# A helical minibinder against UPF0102 protein FDZ69_08450

The binder covers a surface built around one helix of the bacterial UPF0102 protein FDZ69_08450. This helix displays arginines, a glutamine and a tryptophan, with nonpolar strand and loop residues alongside. All structures and effects on binding here are a model's predictions, plausible perhaps, but unmeasured.

Target sequence: MTEARLSLGRLGEDLAVRHLEQRGFTILARNHRTPVGELDIVARDRSHLLFIEVKTRRSTAFGVPAEAVGARKQRQIVRAAQWYLASRRFPDLQPRFDVIAVIAGRGEPAVTHIANAFGL

Starting binder, 68 residues: MSREERREAFREIRRAARRIARENPGLSDEELLAKFMKEVFPLIEEKTDDPGLQFLFFRKVYREARRR

Predicted starting complex, target first:
């Protein structure tokens, strides 16, 4: 993985966290590792526990939505979320799987938050 | 998936989860989780490709098994 790609991913994740905090979400974890995969961001509000995948690119390529998450990655995220919750209690929170798409081109980055991107 | 189909799928999953827990007494919570991820979660994936239902079904049967 090139240094440029590592920097872009870190930028995208930082922008996603800022977006969430500005909207009143509490960040519970970043880059949380489990035996079955990694969760980019875990966050909550009053009613939901959010498992958020961050997708970052420099431009909107024609025809491919930035928010797309393939079936294999969706399964990995669901499995990792089960590990996260195995020893934790959130009795009043409904789990939700979101995507935050970041377009970090020239000028101001574009951040799109897709709630319930898969499941539910 | 209708309410009836959801209930039938869950009964099958729960039956399998109870069997696996019974056959593996004395596992720590972490060992039980790993066993359920390996042996129960694929059965759940057979019943539904809906991540929300997968999550709900697994959580219910794993929590039940921990209370043993």
């Amino acid at each position: 993985m090139t240094e440029a790609r590592l920097s872009l991913g870190r930028l995208g994740e930082d922008l996603a966290v800022r977006h969430l905090e500005q909207r009143g979400f509490t960040i519970l974890a970043r880059n949380h590792r489990t035996p079955v995969g990694e969760l980019d961001i875990v966050a909550r509000d009053r009613s939901h526990l959010l498992f958020i995948e961050v997708k970052t690119r420099r431009s909107t390529a024609f025809g491919v939505p930035a928010e797309a998450v393939g079936a294999r990655k969706q399964r990995q995220i669901v499995r990792a979320a089960q590990w996260y919750l195995a020893s934790r209690r959130f009795p009043d929170l409904q789990p939700r799987f979101d995507v935050i798409a970041v377009i970090a081109g020239r000028g101001e980055p574009a951040v799109t938050h897709i709630a319930n991107a898969f499941g539910l | 998936m209708s309410r009836e189909e959801r209930r039938e799928a869950f009964r099958e999953i729960r039956r399998a989860a109870r069997r696996i827990a019974r056959e593996n007494p004395g596992l720590s919570d972490e060992e039980l989780l790993a066993k359920f991820m390996k042996e129960v979660f694929p059965l759940i994936e057979e019943k539904t490709d809906d991540p929300g239902l997968q999550f709900l079904f697994f959580r219910k049967v794993y929590r039940e098994a921990r209370r043993r």

The binder meets the target with its second helix (including L33, M37, F41 and E45) and its third (including P51, F55 and Y62). Each variant is compared with the baseline, the best design so far. Replacements are always in the binder, and the residues they touch belong to the target.

## L33R+M37F

In helix 2, L33 rests on the target's W83 and A86, while M37 lies against R79, Q82 and W83. Replacing them with arginine and phenylalanine is expected to hurt, and the variant has no reliable docked position. A charge on a nonpolar patch is a plausible cause, but the two replacements are not separated.

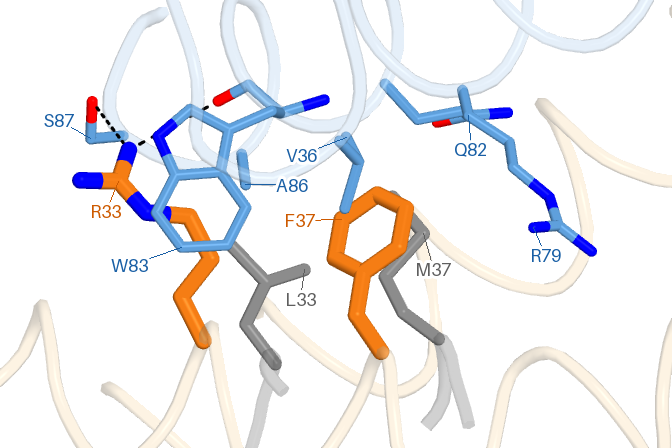
L33R+M37F near target R79, Q82, W83 and A86, with old side chains in gray, new ones in orange and target residues in blue. Dashes in these pictures mark polar contacts in a single prediction; a bond that most other predictions lack is treated as absent in the text.

## M37Q+P51E

Glutamine takes M37's place against R79, Q82 and W83, and glutamate replaces P51, which touches target F118 from helix 3. Predicted affinity decreases, and the binder's placement becomes uncertain. Both replacements make a nonpolar contact polar, so either could be responsible.

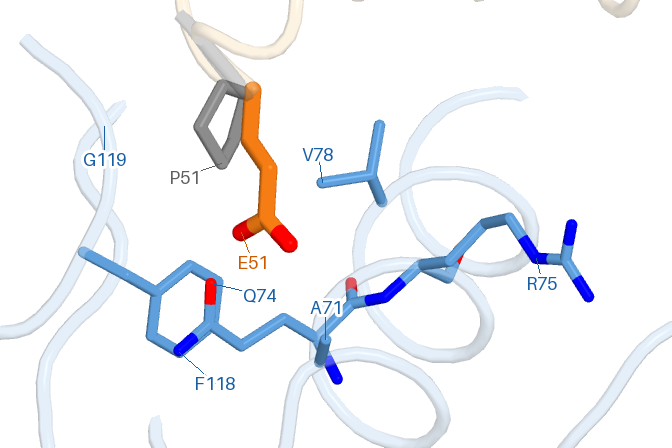
P51E near target R75, V78 and F118, with the variant laid onto the baseline's pose.

## M37F+G52S

Phenylalanine replaces M37 over R79, Q82 and W83, and serine replaces G52, which only grazes target G119 and L120. The predicted effect is neutral. F37 keeps methionine's partners and adds V36, while S52 just brushes L120. However, F41 loses V78, P51 loses F118, and a hydrogen bond with Q82 passes from F55 to Q54. Gains and losses may cancel.

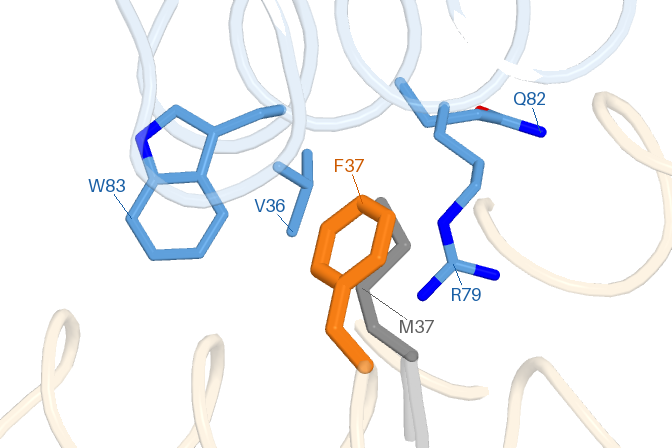
M37F among target V36, R79, Q82 and W83.

## M37F+P51I

The same replacement of M37, beside R79, Q82 and W83, now comes with isoleucine in place of P51, the contact for F118. Predicted affinity increases greatly, and this variant becomes the baseline.

F37 again adds V36, and I51 lies against V78, G119 and L120. Binder E30 also reaches W83, although F41 leaves V78 and the hydrogen bonds from F55 and R66 disappear. Since M37F+G52S is neutral, isoleucine's nonpolar packing probably matters, but it may depend on having F37 too.

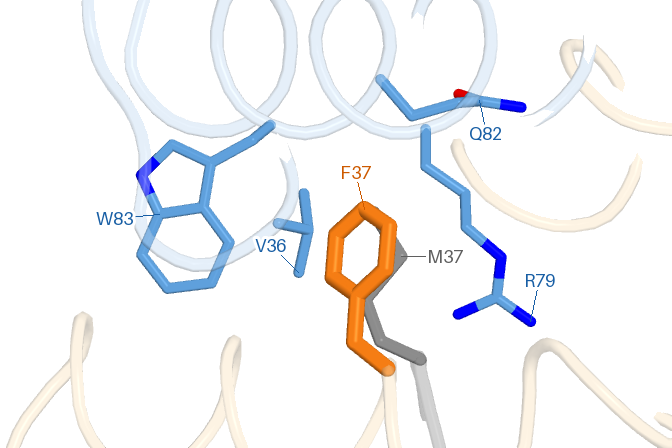
M37F with target V36, R79, Q82 and W83 around it.

## F37I+F58S

F37 spans V36, R79, Q82 and W83, and F58 in helix 3 lies by Q82. The change to isoleucine and serine is computed to be strongly unfavorable, leaving no dependable model of the complex. Removing both rings may strip too much nonpolar surface from around Q82, though the share of each is unknown.

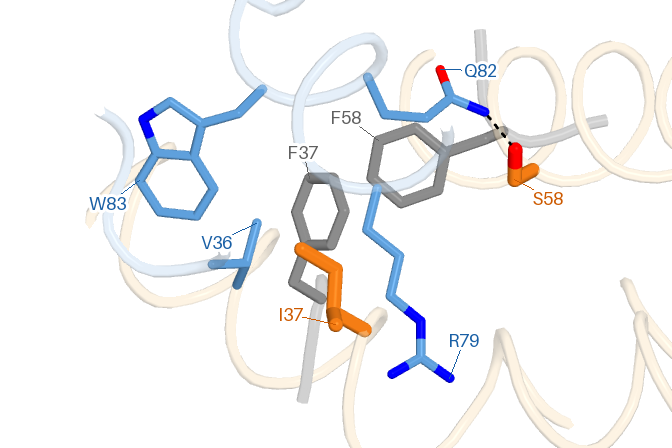
F37I+F58S beside target V36, R79, Q82 and W83.

## F37E+I51P

Glutamate replaces F37 amid V36, R79, Q82 and W83, while I51, which touches V78, G119 and L120, returns to proline. This variant is far inferior by the score and cannot be placed with confidence. It resembles the start with a charge at 37, suggesting that nearby R79 does not make this a good site for an acid.

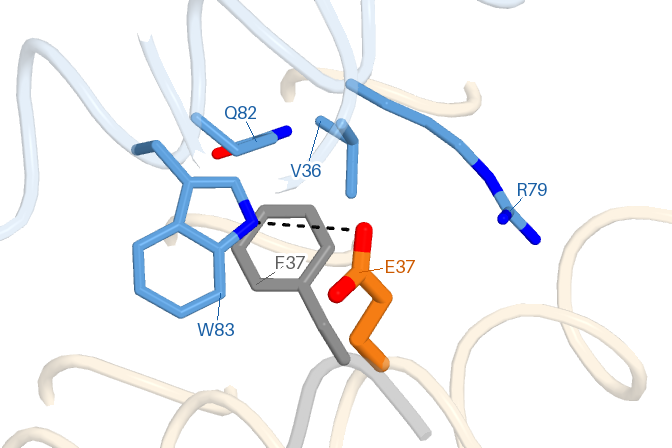
F37E facing target V36, R79, Q82 and W83.

## Y62S

Y62 in helix 3 covers target A86. Shortening it to serine has a negative predicted effect. S62 makes no lasting contact, and the return of R66's hydrogen bond to the A86 backbone does not compensate. Alanine is small, so the binder probably needs a long side chain to reach it.

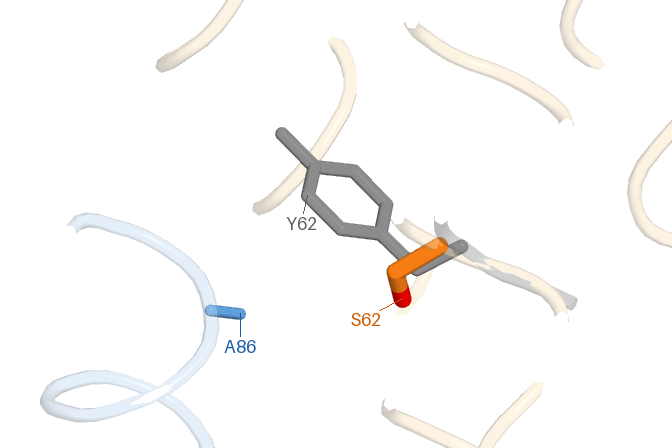
Y62S opposite target A86.

## F41V

F41 in helix 2 leans on R79 and Q82. Valine here is expected to help greatly, and the variant becomes the baseline, carrying M37F+P51I+F41V.

V41 touches only R79, but binder E45 now lies against R75. R66 regains its hydrogen bond to the A86 backbone and is no longer close to the like charge of target R89. With F37 one helical turn away, a second ring may have been too bulky for the binder to settle well.

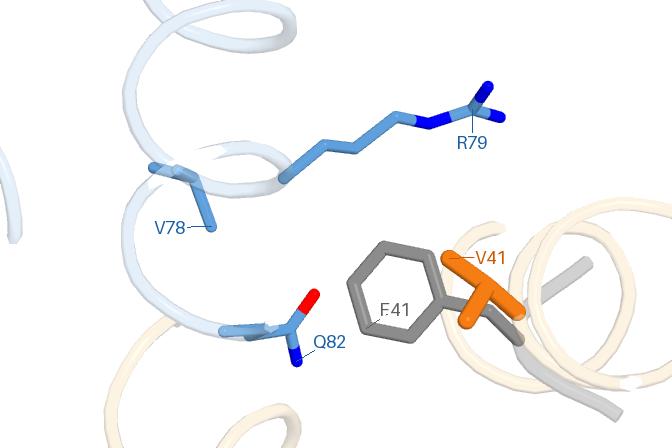
F41V near target V78, R79 and Q82.

## L33Y

L33, on W83 and A86, becomes tyrosine. Predicted affinity decreases sharply, and no convincing binding arrangement emerges. The larger, rigid side chain probably does not fit where leucine does.

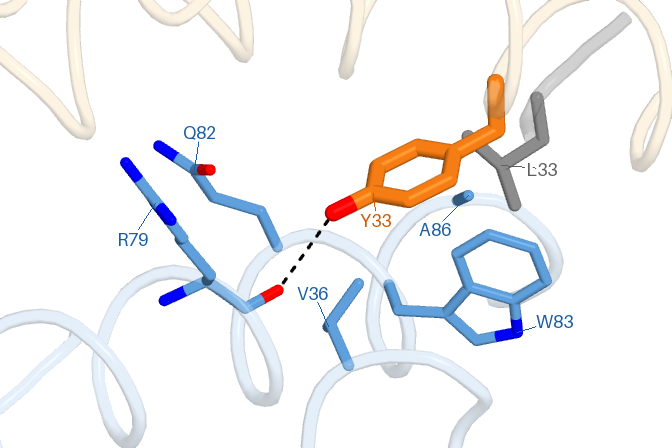
L33Y near target Q82, W83 and A86.

## E30Q

E30 in helix 2 touches W83. Swapping it for the uncharged glutamine leaves predicted affinity essentially unchanged, so the baseline stays. Q30 only skims the tryptophan, which suggests that neither this contact nor the charge matters much.

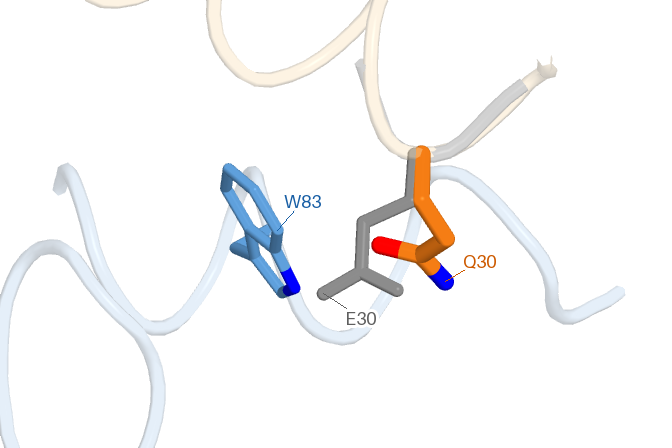
E30Q next to target W83.

## L33F

Phenylalanine now replaces L33 against W83 and A86. The predicted effect is strongly negative. F33 keeps both partners and F58 gains contact with Q82 and A86, but E30 leaves W83 and V41 leaves R79. R66 loses its hydrogen bond and again approaches R89. Since tyrosine and phenylalanine both fare badly, ring bulk is a likelier cause than the hydroxyl.

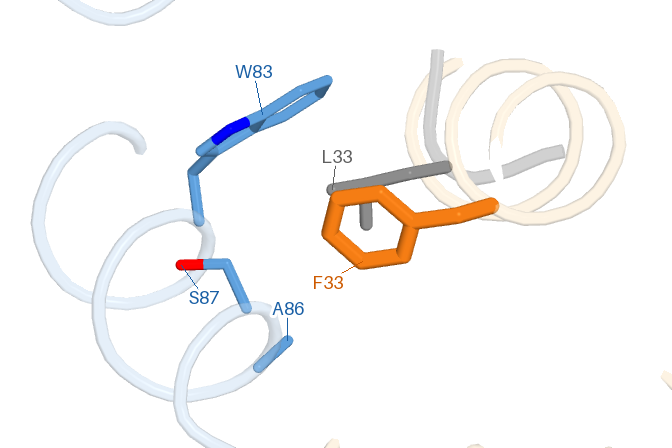
L33F beside target W83, A86 and S87.

## A34K+V41I

In helix 2, A34 touches W83 and V41 touches R79. With lysine and isoleucine in their places, the variant is about level by the score and is not kept. Each retains its partner, and F58 gains contact with Q82. Position 34 seems to have room for a long chain, and 41 for an extra methylene.

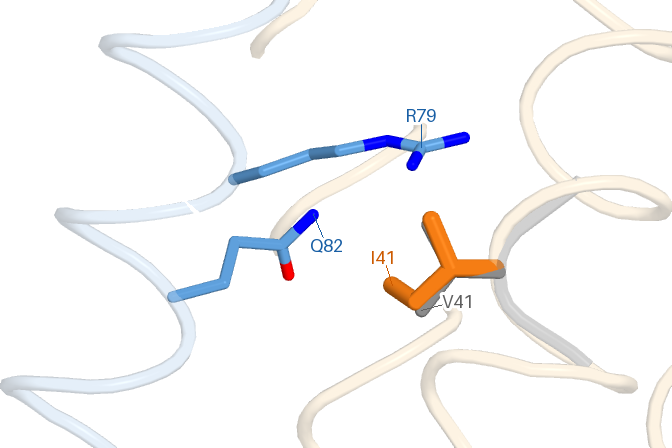
V41I near target R79 and Q82.

## Q54I+F55Q

In helix 3, Q54 forms a backbone hydrogen bond with Q82, and F55 nestles among V78, Q82, L85, P95 and F97. Changing them to isoleucine and glutamine is expected to hurt badly, and the model finds no trustworthy pose. Losing the ring from a largely hydrophobic pocket is the natural suspect, but Q54I may contribute.

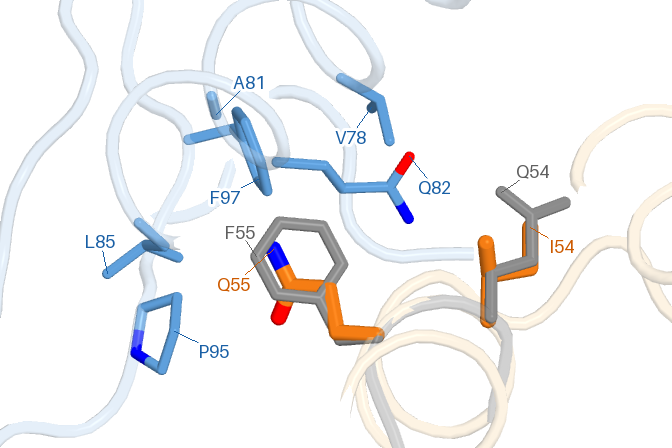
Q54I+F55Q by target V78, Q82, L85, P95 and F97.

## E45D

E45 in helix 2 lies along R75 and forms a salt bridge with R79. Aspartate, with the same charge on a shorter chain, is computed to be unfavorable. The salt bridge survives but the R75 contact does not, so reach appears to matter here.

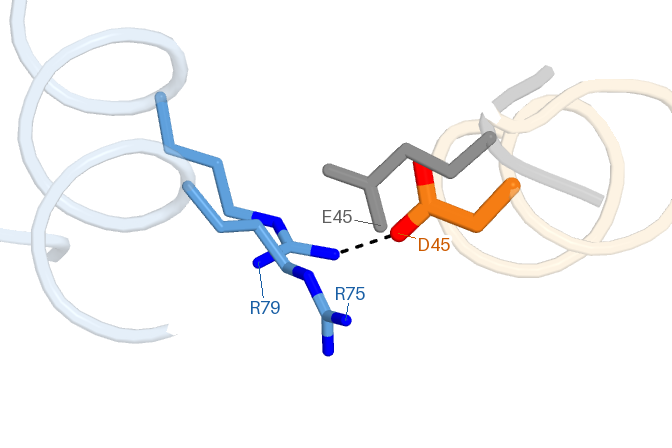
E45D with target R75 and R79.

## E30R+F58L

E30 touches W83, while F58 has only glancing contact with Q82 and A86. Arginine and leucine bring no clear predicted change, and the baseline stands. R30 stays on W83. L58 meets Q82 and target F90, binder R59 and Y62 also reach F90, and L33 adds S87. The loss of V41's contact and R66's hydrogen bond may offset these gains.

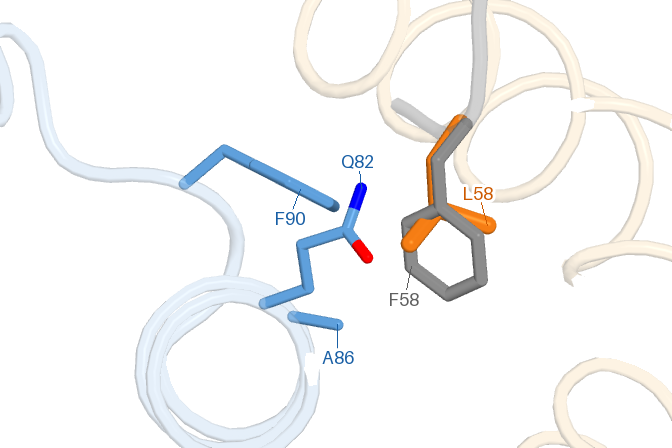
F58L near target Q82, A86 and F90.

## A34G

A34, against W83, loses its methyl group to become glycine. The predicted effect is negligible, and the replacement is not carried forward. G34 scarcely meets W83, so that contact probably contributes little.

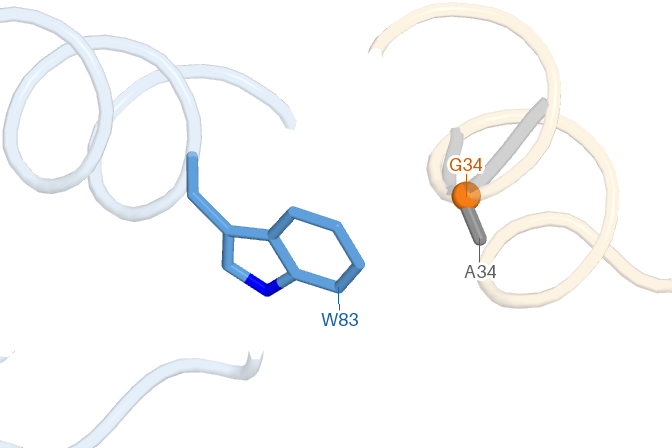
A34G beside target W83.

## The final design

The best design carries M37F+F41V+P51I. It is far superior to the start by the score, and its interface is predicted with confidence.

Final sequence: MSREERREAFREIRRAARRIARENPGLSDEELLAKFFKEVVPLIEEKTDDIGLQFLFFRKVYREARRR

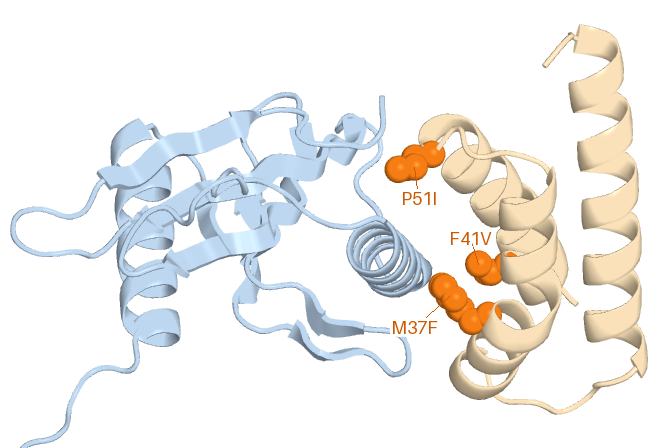
The whole final complex, with the target pale blue, the binder pale orange and side chains that differ from the start as orange spheres.

## What this target wants

The predictions favor nonpolar side chains of well-matched size along the target's helix. In binder helix 2, that means leucine at 33 on W83 and A86, phenylalanine at 37 across V36, R79, Q82 and W83, and a compact branched residue at 41 over R79. Glutamate at 45 offers both the charge to pair with R79 and the length to reach R75.

In helix 3, the favored design has isoleucine at 51 against V78 and G119, phenylalanine at 55 in the pocket by L85, P95 and F97, and tyrosine at 62 over A86. Evidence for 37, 51 and 55 comes only from paired replacements. Positions 30 and 34 appear permissive, and 58 seems to accept leucine.

The predictions argue against aromatic rings at 33, phenylalanine at 41 alongside F37, and shorter side chains at 45 or 62. Less certainly, they also disfavor polar or charged residues at 33, 37, 51 and 55.